The target is a PIN domain-containing protein from Thermoproteota, and the sequence used may be just one domain of it.

Target sequence: MIFVDTDVLAIHHIFTWDKRREANEKAVAYLKARGAATTIHNLLELCGLYGAANMGDKVEAVIERYLSGVEFEVKFPPVIEDWGRYVETMAEYVRRGLSYSDALIAFSVEAAGGELFITWNKRHFDGRLRARVLTPVEYLGEHR

Starting binder, a 63-residue minibinder: MSSNDPTPEDEKVLREAADEYEKNVDDLDILTAAKFLNAVNILRSQGIKDFTAEDIIAVASLL

Structure prediction before any mutation:
């Protein structure tokens, strides 16, 4: 299964003026056709970017589009019923060199059996996931 | 604010601000990009319609 990071979503939805926009849009089209997913943590991070941009009035609509299946499929991590076990699980991911926000993403991706993770921030994830990590440009180069 | 999408003119100045910022870093990070958009909204709310890339970067640096 293929997963898409927040930065790809953000350039697609918000930062239409980003220099990577053209490549990002091509990748999004291929990824959607292949049934790629994102995680709930990526969606909530995207919502935070709307907030930081003073565009918080768009948050409810973007959540509805994602959860109704108009956008990428949204994967939720398994429920961890005990806070102690939650702390231990997140600590395992953080020990790989991931930030807490990236640890949440990594947990959800790996729990869903993610094989490929598409991000502009390859440095943050490469060698820290079981999935292969590619940029949108690298993905397009492999899947043309 | 319901209609705060950047205009084509705003996108041009946002691109210029990103280009200037990127002279000192590899790529524009997504939080800084969001702050640039917020800066445009702040400048417009103050009645400034001819703001520059420098104005965007300066305002965003305060966020």
């Amino acid at each position: 299964m293929i997963f898409v990071d927040t930065d790809v979503l953000a350039i697609h939805h918000i930062f239409t003026w980003d220099k990577r926009r053209e490549a990002n849009e091509k990748a999004v089209a291929y990824l959607k056709a292949r049934g790629a997913a994102t995680t709930i943590h990526n969606l909530l991070e995207l919502c935070g970017l709307y907030g930081a941009a003073n565009m918080g009035d768009k948050v409810e609509a973007v959540i509805e589009r994602y959860l109704s299946g108009v956008e990428f499929e949204v994967k939720f991590p398994p429920v961890i019923e005990d806070w102690g076990r939650y702390v231990e699980t997140m600590a395992e991911y953080v020990r790989r060199g991931l930030s807490y926000s990236d640890a949440l993403i990594a947990f959800s991706v790996e729990a869903a059996g993610g094989e490929l993770f598409i991000t502009w921030n390859k440095r943050h994830f490469d060698g820290r996931l079981r999935a292969r990590v590619l940029t949108p440009v690298e993905y397009l180069g492999e899947h043309r | 604010m319901s209609s705060n999408d950047p205009t084509p003119e705003d996108e041009k100045v946002l691109r210029e601000a990103a280009d200037e910022y990127e002279k000192n870093v590899d790529d524009l990070d997504i939080l800084t990009a969001a702050k640039f958009l917020n800066a445009v909204n702040i400048l417009r709310s103050q009645g400034i319609k001819d703001f520059t890339a420098e104005d965007i970067i300066a305002v965003a640096s305060l966020l």

The site spanned a largely nonpolar patch of the target (Ile14, Phe15, Trp17, Leu49, Ala52, Ala53) and charged residues including Asp18, Lys19, Arg20, Asp57, Lys58 and Arg123. The binder met it with two helices and their adjoining loops. All structures and binding effects here, however plausible, were computed rather than measured. Each variant was compared with its parent, the best design up to that point, and every substitution was in the binder.

## Variant 1

The pair p.Glu11Ser and p.Asp26Phe was predicted to destabilize the complex severely. In the parent, Glu11 of the first helix hydrogen-bonded to target Thr16 and lay against Trp17, while loop residue Asp26 formed a salt bridge with target Arg123. The variant could not be placed reliably on the target, so its contacts offered no explanation.

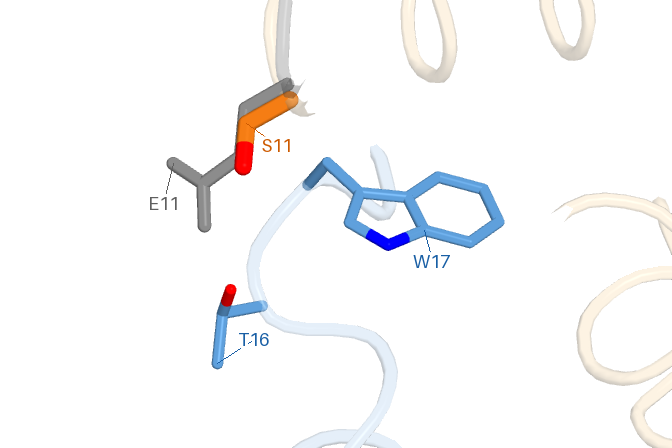
Close-up of p.Glu11Ser near target Thr16 and Trp17, with the old side chain gray, the new one orange and target residues blue. Here and below, any dashes link polar atoms that lie close in one sampled model; the text counts only contacts that most of the models share.

## Variant 2

Together, p.Asp27Glu, p.Leu37Met, p.Asn38Tyr and p.Arg44Lys were computed to be favorable, and this variant became the parent. Binder residue 27 moved its salt bridge from target Lys19 to Arg123. In the second helix, Met37 added target Ile14 to leucine's contacts with Phe15, Trp17 and Ala53. Tyr38 gave up a hydrogen bond to the target Ala52 backbone but lay across Ala53 and Asn54. Binder residue 44 had no lasting contact either way. Broader packing may have outweighed a few losses elsewhere.

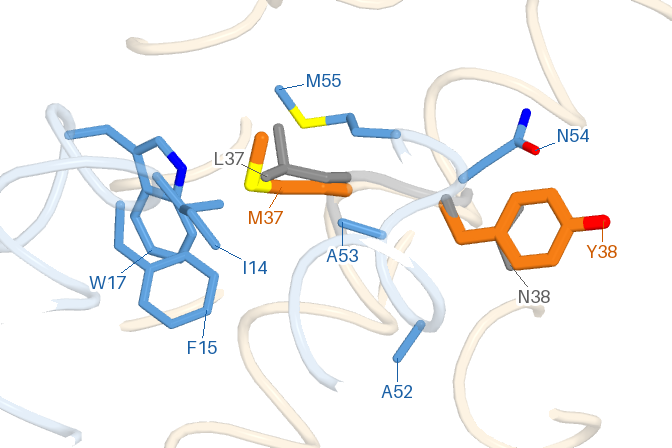
Substitutions p.Leu37Met and p.Asn38Tyr with target Ile14, Phe15, Trp17, Ala53 and Asn54.

## Variant 3

Combining p.Glu27Arg with p.Ala34Gly was computed to be strongly unfavorable. Arg27 replaced the salt bridge to target Arg123 with a positive charge near target Arg20. Gly34 lacked the methyl group that had rested on target Phe15, Ala52 and Ala53, and glycine also tends to weaken helices. Either change could have been responsible.

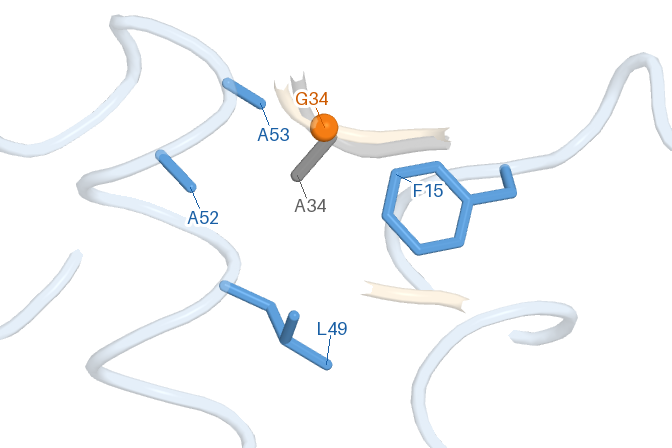
Substitution p.Ala34Gly with target Phe15, Leu49, Ala52 and Ala53.

## Variant 4

The substitutions p.Ile30Leu and p.Asn41Gln were predicted to stabilize the complex, and both were carried forward. Leu30 kept isoleucine's target partners, Thr6, Asp7, Phe15 and Leu49. Asn41 had only grazed the target, whereas Gln41, one methylene longer, hydrogen-bonded to the Ala53 backbone and to Asn54. That reach was a plausible source of the gain, though it was not tested alone.

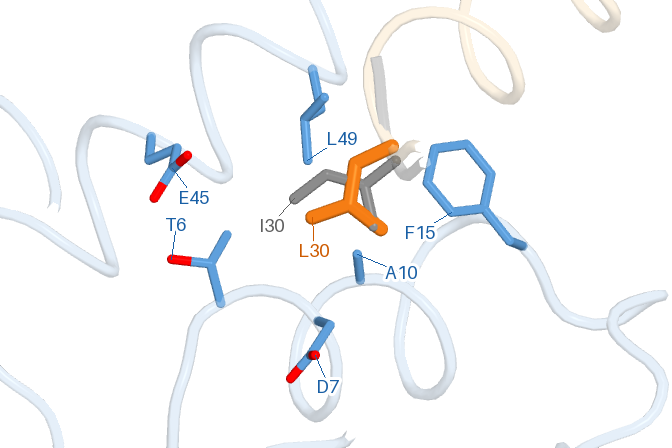
Substitution p.Ile30Leu with target Thr6, Asp7, Phe15 and Leu49.

## Variant 5

With p.Glu11Val and p.Ala33Tyr, predicted stability was essentially unchanged, and the parent stayed. Val11 lost the hydrogen bond to target Thr16 but still touched Trp17. Tyr33 met the same target residues as alanine, Phe15 and Trp17, suggesting room for a ring there but no obvious reward.

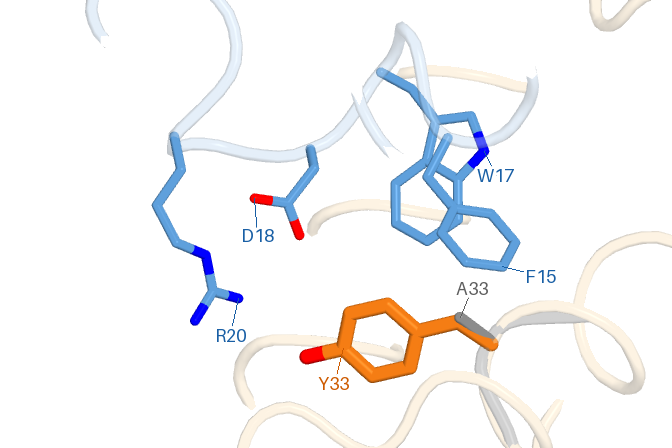
Substitution p.Ala33Tyr with target Phe15, Trp17, Asp18 and Arg20.

## Variant 6

The set p.Ser2Pro, p.Asn4Lys, p.Met37Asn and p.Ser45Ala was computed to be neutral and was not kept. Lys4, in the N-terminal loop, retained a hydrogen bond to the target Asn54 backbone and added packing on Met55 and a salt bridge to Asp57. Asn37 traded methionine's nonpolar contacts for a hydrogen bond to target Trp17. Binder positions 2 and 45 made little or no contact. A gain and a loss may have canceled.

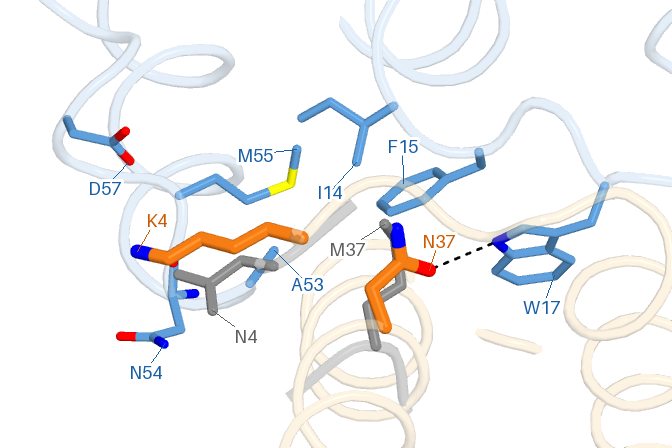
Substitutions p.Met37Asn and p.Asn4Lys with target Phe15, Trp17, Asn54, Met55 and Asp57.

## Variant 7

Introducing p.Asp5Glu, p.Arg15Gln, p.Glu22Phe and p.Ala33Gln was predicted to destabilize the complex. Glu5 preserved the salt bridge to target Lys58, and Gln33 kept its packing while adding a hydrogen bond to target Asp18. However, Gln15 lost arginine's packing on target Lys19, and Phe22 lost glutamate's salt bridge to it. Releasing that lysine from the first helix may have been the cost.

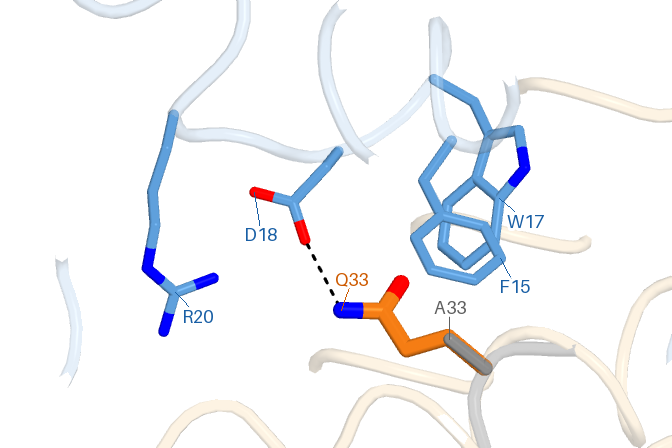
Substitution p.Ala33Gln with target Phe15, Trp17, Asp18 and Arg20.

## Variant 8

The computed effect of p.Leu14Phe, p.Leu30Gly, p.Leu31Ile and p.Tyr38Phe was unfavorable. Phe14 and Phe38 kept their predecessors' contacts, and Ile31 settled against target Leu49. Gly30, however, lost target Thr6 and Asp7 and scarcely reached Phe15 and Leu49. The space vacated by leucine seemed the likeliest cause.

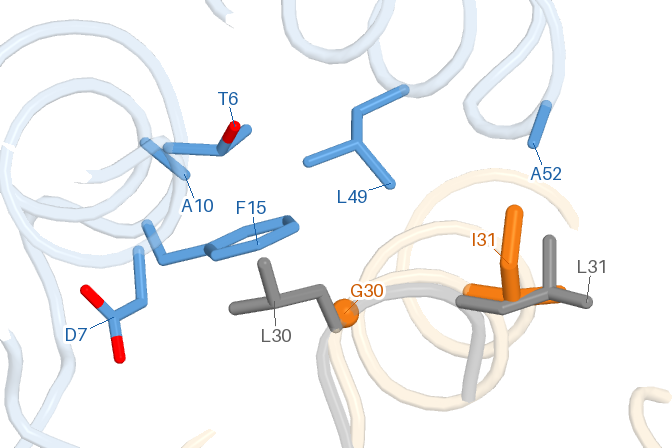
Substitutions p.Leu30Gly and p.Leu31Ile with target Thr6, Asp7, Phe15, Leu49 and Ala52.

## Variant 9

Pairing p.Leu14Glu with p.Met37Tyr was predicted to destabilize the complex greatly. Tyr37 kept methionine's partners, added target Ala53, and hydrogen-bonded to Trp17 and the Ile14 backbone. Glu14 still lay on target Trp17, as leucine had. The contacts alone did not explain the result, although a partly buried carboxylate or a crowded tyrosine might have.

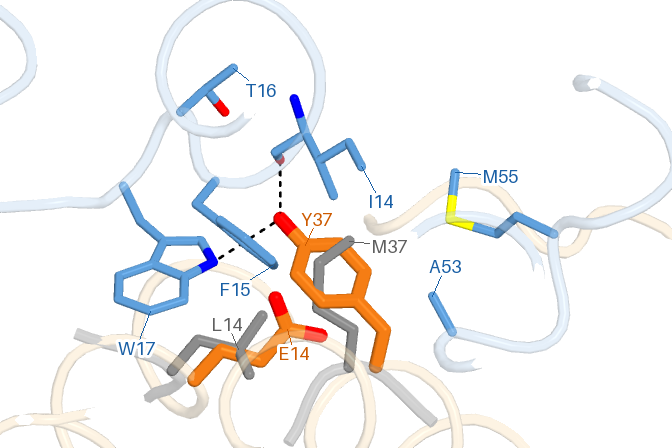
Substitutions p.Met37Tyr and p.Leu14Glu with target Ile14, Phe15, Trp17 and Ala53.

## Variant 10

The combination of p.Met37Leu and p.Tyr38Ala was computed to be unfavorable. Leu37 touched target Ala53 instead of Ile14. Ala38 kept target Ala53 but fell short of Asn54, whose backbone also lost its hydrogen bond to binder Asn4. Weaker coverage around target Asn54 was a possible reason.

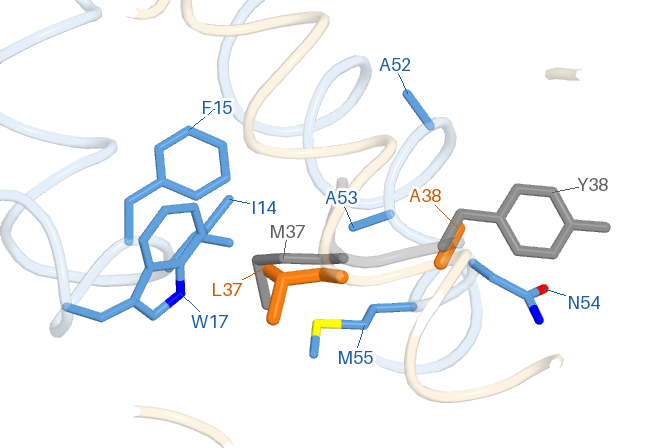
Substitutions p.Met37Leu and p.Tyr38Ala with target Ile14, Phe15, Trp17, Ala53 and Asn54.

## Variant 11

Adding p.Asn4Lys and p.Ala18Gln was predicted to stabilize the complex, making this the new parent. Lys4 again kept the target Asn54 backbone bond and paired with Asp57. Where binder Ala18 had hardly reached target Trp17, glutamine lay against it and hydrogen-bonded to target Asp18. Both substitutions thus supplied polar partners for target carboxylates, which may have offset binder Glu11 losing target Thr16 and binder Leu28 leaving Trp17.

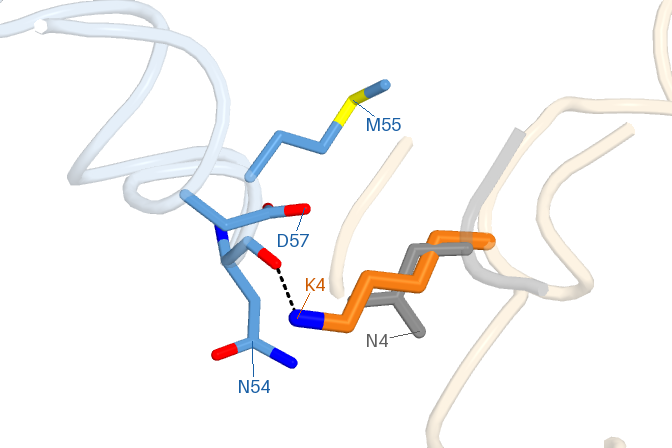
Substitution p.Asn4Lys with target Asn54, Met55 and Asp57.

## Variant 12

For p.Lys4Gly with p.Ala34Pro, the computed effect was highly unfavorable. Gly4 lost both links to target Asn54 and Asp57. Pro34 kept alanine's target neighbors, Phe15, Leu49, Ala52 and Ala53, but proline cannot donate a helical backbone hydrogen bond. Binder Leu30 also slipped off target Phe15, consistent with a distorted second helix.

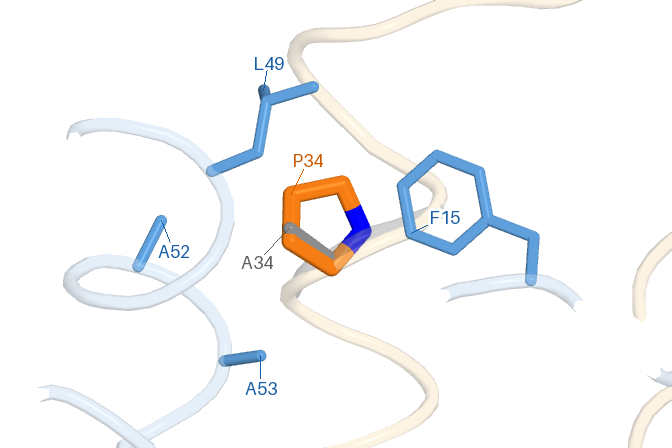
Substitution p.Ala34Pro with target Phe15, Leu49, Ala52 and Ala53.

## Variant 13

The group p.Asp5Val, p.Gln18Gly, p.Asp26Gly and p.Met37Gln left predicted stability about the same and was not adopted. Val5 lost the salt bridge to target Lys58, Gly18 lost target Trp17 and Asp18, and Gly26 lost a backbone hydrogen bond with target Arg123. Gln37 exchanged packing for a hydrogen bond to target Trp17. Binder Glu11 and Leu28 regained earlier contacts, but so much tolerance was otherwise unexplained.

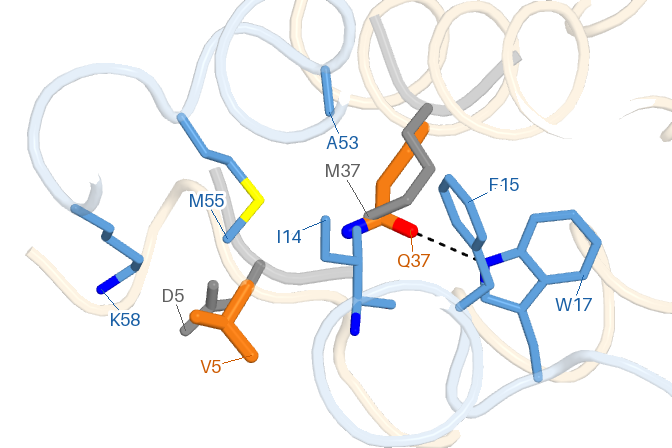
Substitutions p.Met37Gln and p.Asp5Val with target Phe15, Trp17, Met55 and Lys58.

## Variant 14

Together, p.Arg15Met and p.Leu31Thr were computed to be neutral, so the parent remained. Arg15 had hydrogen-bonded to the target Trp17 backbone and touched Lys19; methionine packed on Trp17 instead, perhaps an even trade. Binder residue 31 only brushed target Leu49 as either leucine or threonine.

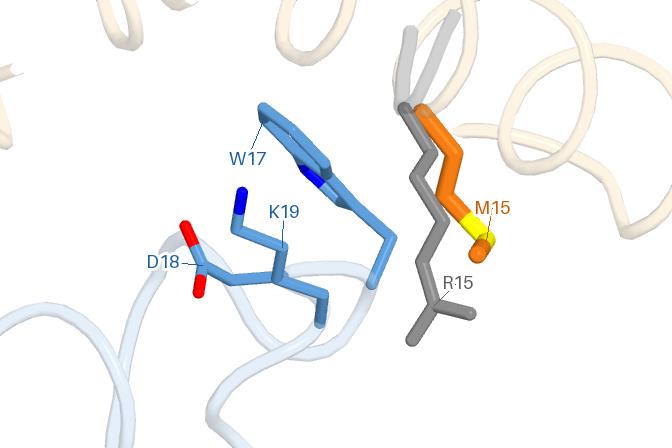
Substitution p.Arg15Met with target Trp17, Asp18 and Lys19.

## Variant 15

The substitutions p.Leu14Met, p.Leu28Gln, p.Leu30Trp and p.Gln41Tyr were predicted to destabilize the complex sharply. Met14 stayed on target Trp17. Loop residue Leu28 had nestled among target Ile11, Arg20 and Trp120, with a backbone hydrogen bond to Asn121, but glutamine made only glancing contact. Trp30 spread toward target Ile11, Asp18 and Arg20, possibly crowding that loop. Tyr41 lost both of glutamine's hydrogen bonds. The damage could not be assigned to one substitution.

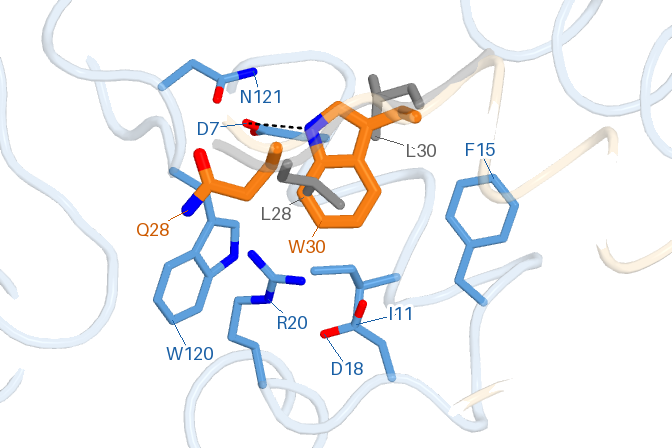
Substitutions p.Leu30Trp and p.Leu28Gln with target Asp7, Ile11, Phe15, Arg20 and Trp120.

## Variant 16

Combining p.Arg15Gln with p.Tyr38Ala was computed to be unfavorable. Gln15 kept the target Trp17 backbone bond and packed on that residue rather than Lys19. Ala38 again failed to reach target Asn54. The resemblance to variant 10 suggested that the missing ring mattered, although Gln15 had also appeared in an unfavorable variant.

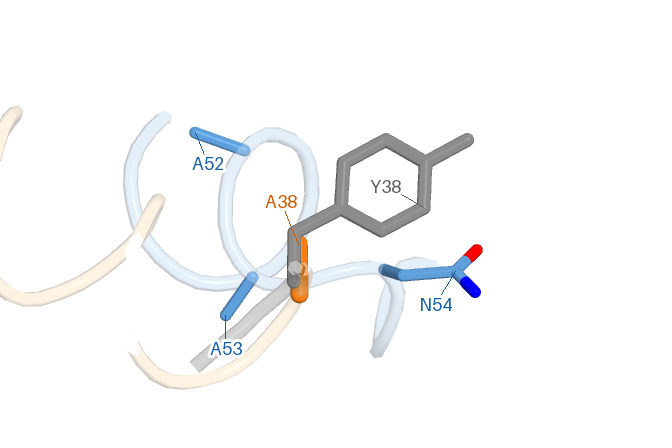
Substitution p.Tyr38Ala with target Ala52, Ala53 and Asn54.

## Variant 17

The pair p.Glu27Arg and p.Ala34Ile was predicted to destabilize the complex markedly. Arg27 lost glutamate's hydrogen bond to target His124 and, though touching Trp120, again brought positive charge near Arg20. Ile34 had the same four target neighbors as alanine, but its branched bulk may have fitted poorly. Binder Leu28 also lost packing on target Ile11 and Arg20. As in variant 3, repulsion and fit could not be separated.

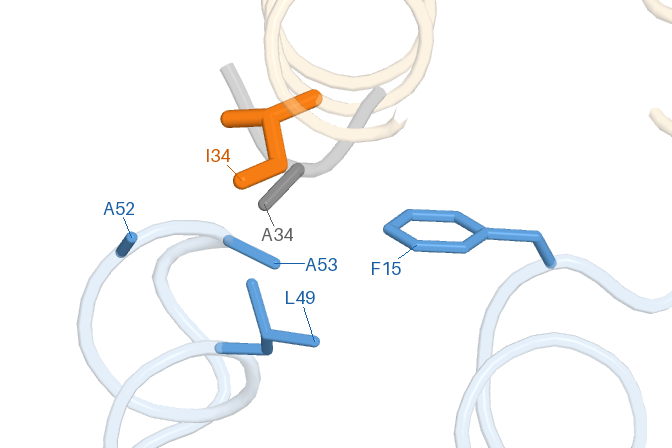
Substitution p.Ala34Ile with target Phe15, Leu49, Ala52 and Ala53.

## Variant 18

Together, p.Asp26Glu and p.Tyr38Thr were computed to be strongly unfavorable. Glu26 replaced a backbone hydrogen bond to target Arg123 with a salt bridge. Thr38 lost packing on target Ala53 while hydrogen-bonding to the backbone of Ala52, Ala53 and Asn54. These bonds apparently did not make up for the ring, and threonine suits helices poorly, but the size of the loss remained unclear from the contacts.

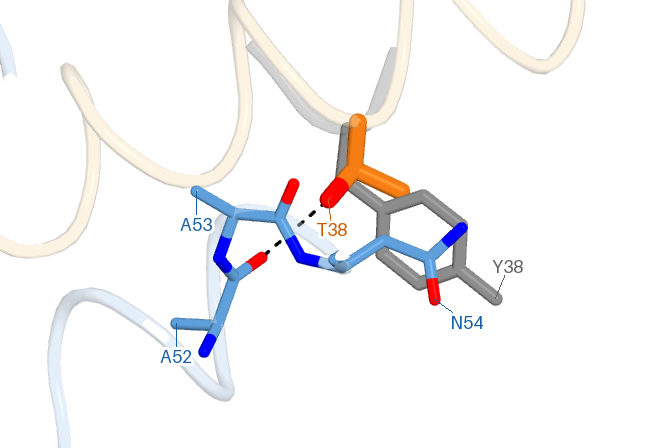
Substitution p.Tyr38Thr with target Ala52, Ala53 and Asn54.

## Variant 19

No appreciable change in stability was predicted for p.Glu11Lys, p.Leu30Ile, p.Met37Leu and p.Tyr38Phe, which were not kept. Lys11 stayed on target Trp17 and gained a hydrogen bond to Thr16. Ile30 and Phe38 preserved the parent's contacts, while Leu37 swapped target Ile14 for Ala53. Compared with variant 10, this suggested that the ring at binder position 38 mattered more than its hydroxyl or the methionine beside it.

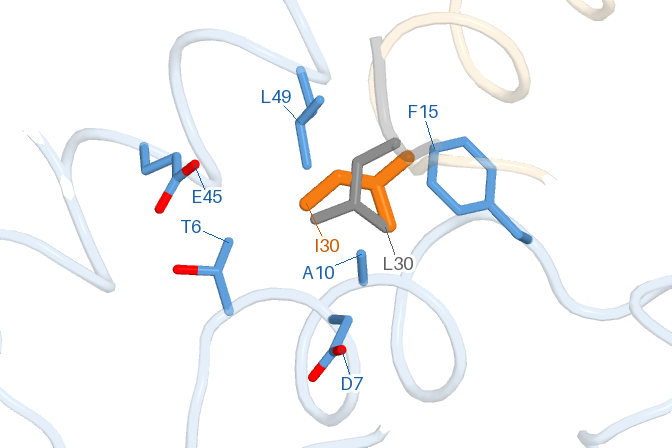
Substitution p.Leu30Ile with target Thr6, Asp7, Phe15 and Leu49.

## The final design

Variant 11 was the best overall, with a confidently modelled interface and a large predicted gain over the start. It carried p.Asn4Lys, p.Ala18Gln, p.Asp27Glu, p.Ile30Leu, p.Leu37Met, p.Asn38Tyr, p.Asn41Gln and p.Arg44Lys.

Final sequence: MSSKDPTPEDEKVLREAQDEYEKNVDELDLLTAAKFMYAVQILKSQGIKDFTAEDIIAVASLL

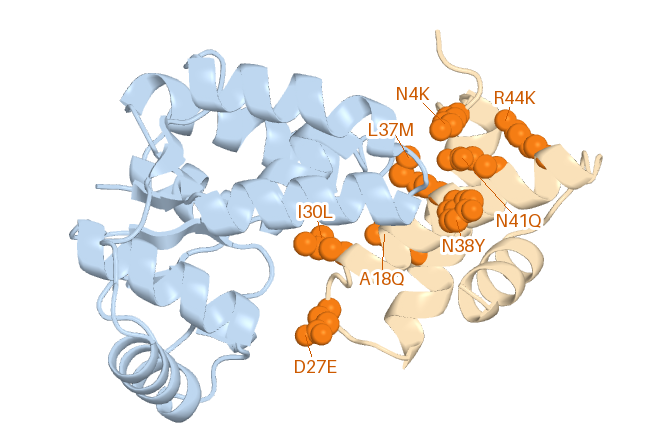
The final complex, with the target pale blue, the binder pale orange and side chains that differ from the start as orange spheres.

## What the target wants

Substitutions always came in groups, so these preferences were inferred. The predictions favored a second helix fitted to target Phe15, Leu49, Ala52 and Ala53, with leucine or isoleucine at binder position 30, alanine at 34, an aromatic ring at 38 and glutamine at 41 reaching target Asn54. They also favored nonpolar binder residues at 14, against target Trp17, and at 28, against target Ile11 and Trp120. Around the edge, the favored design paired binder Lys4 with target Asp57 and kept acidic residues at 22 and 27 facing the target's basic side.

Binder positions 5, 11, 18, 31 and 33 accepted alternatives, and position 37 tolerated methionine, leucine or an amide. The predictions argued against arginine at 27, glycine or tryptophan at 30, glycine, proline or isoleucine at 34, and alanine or threonine at 38. They also disfavored the variants with Glu14 and Tyr37 or with Gln28 and Tyr41. Added hydrogen bonds alone were no reliable guide to predicted stability.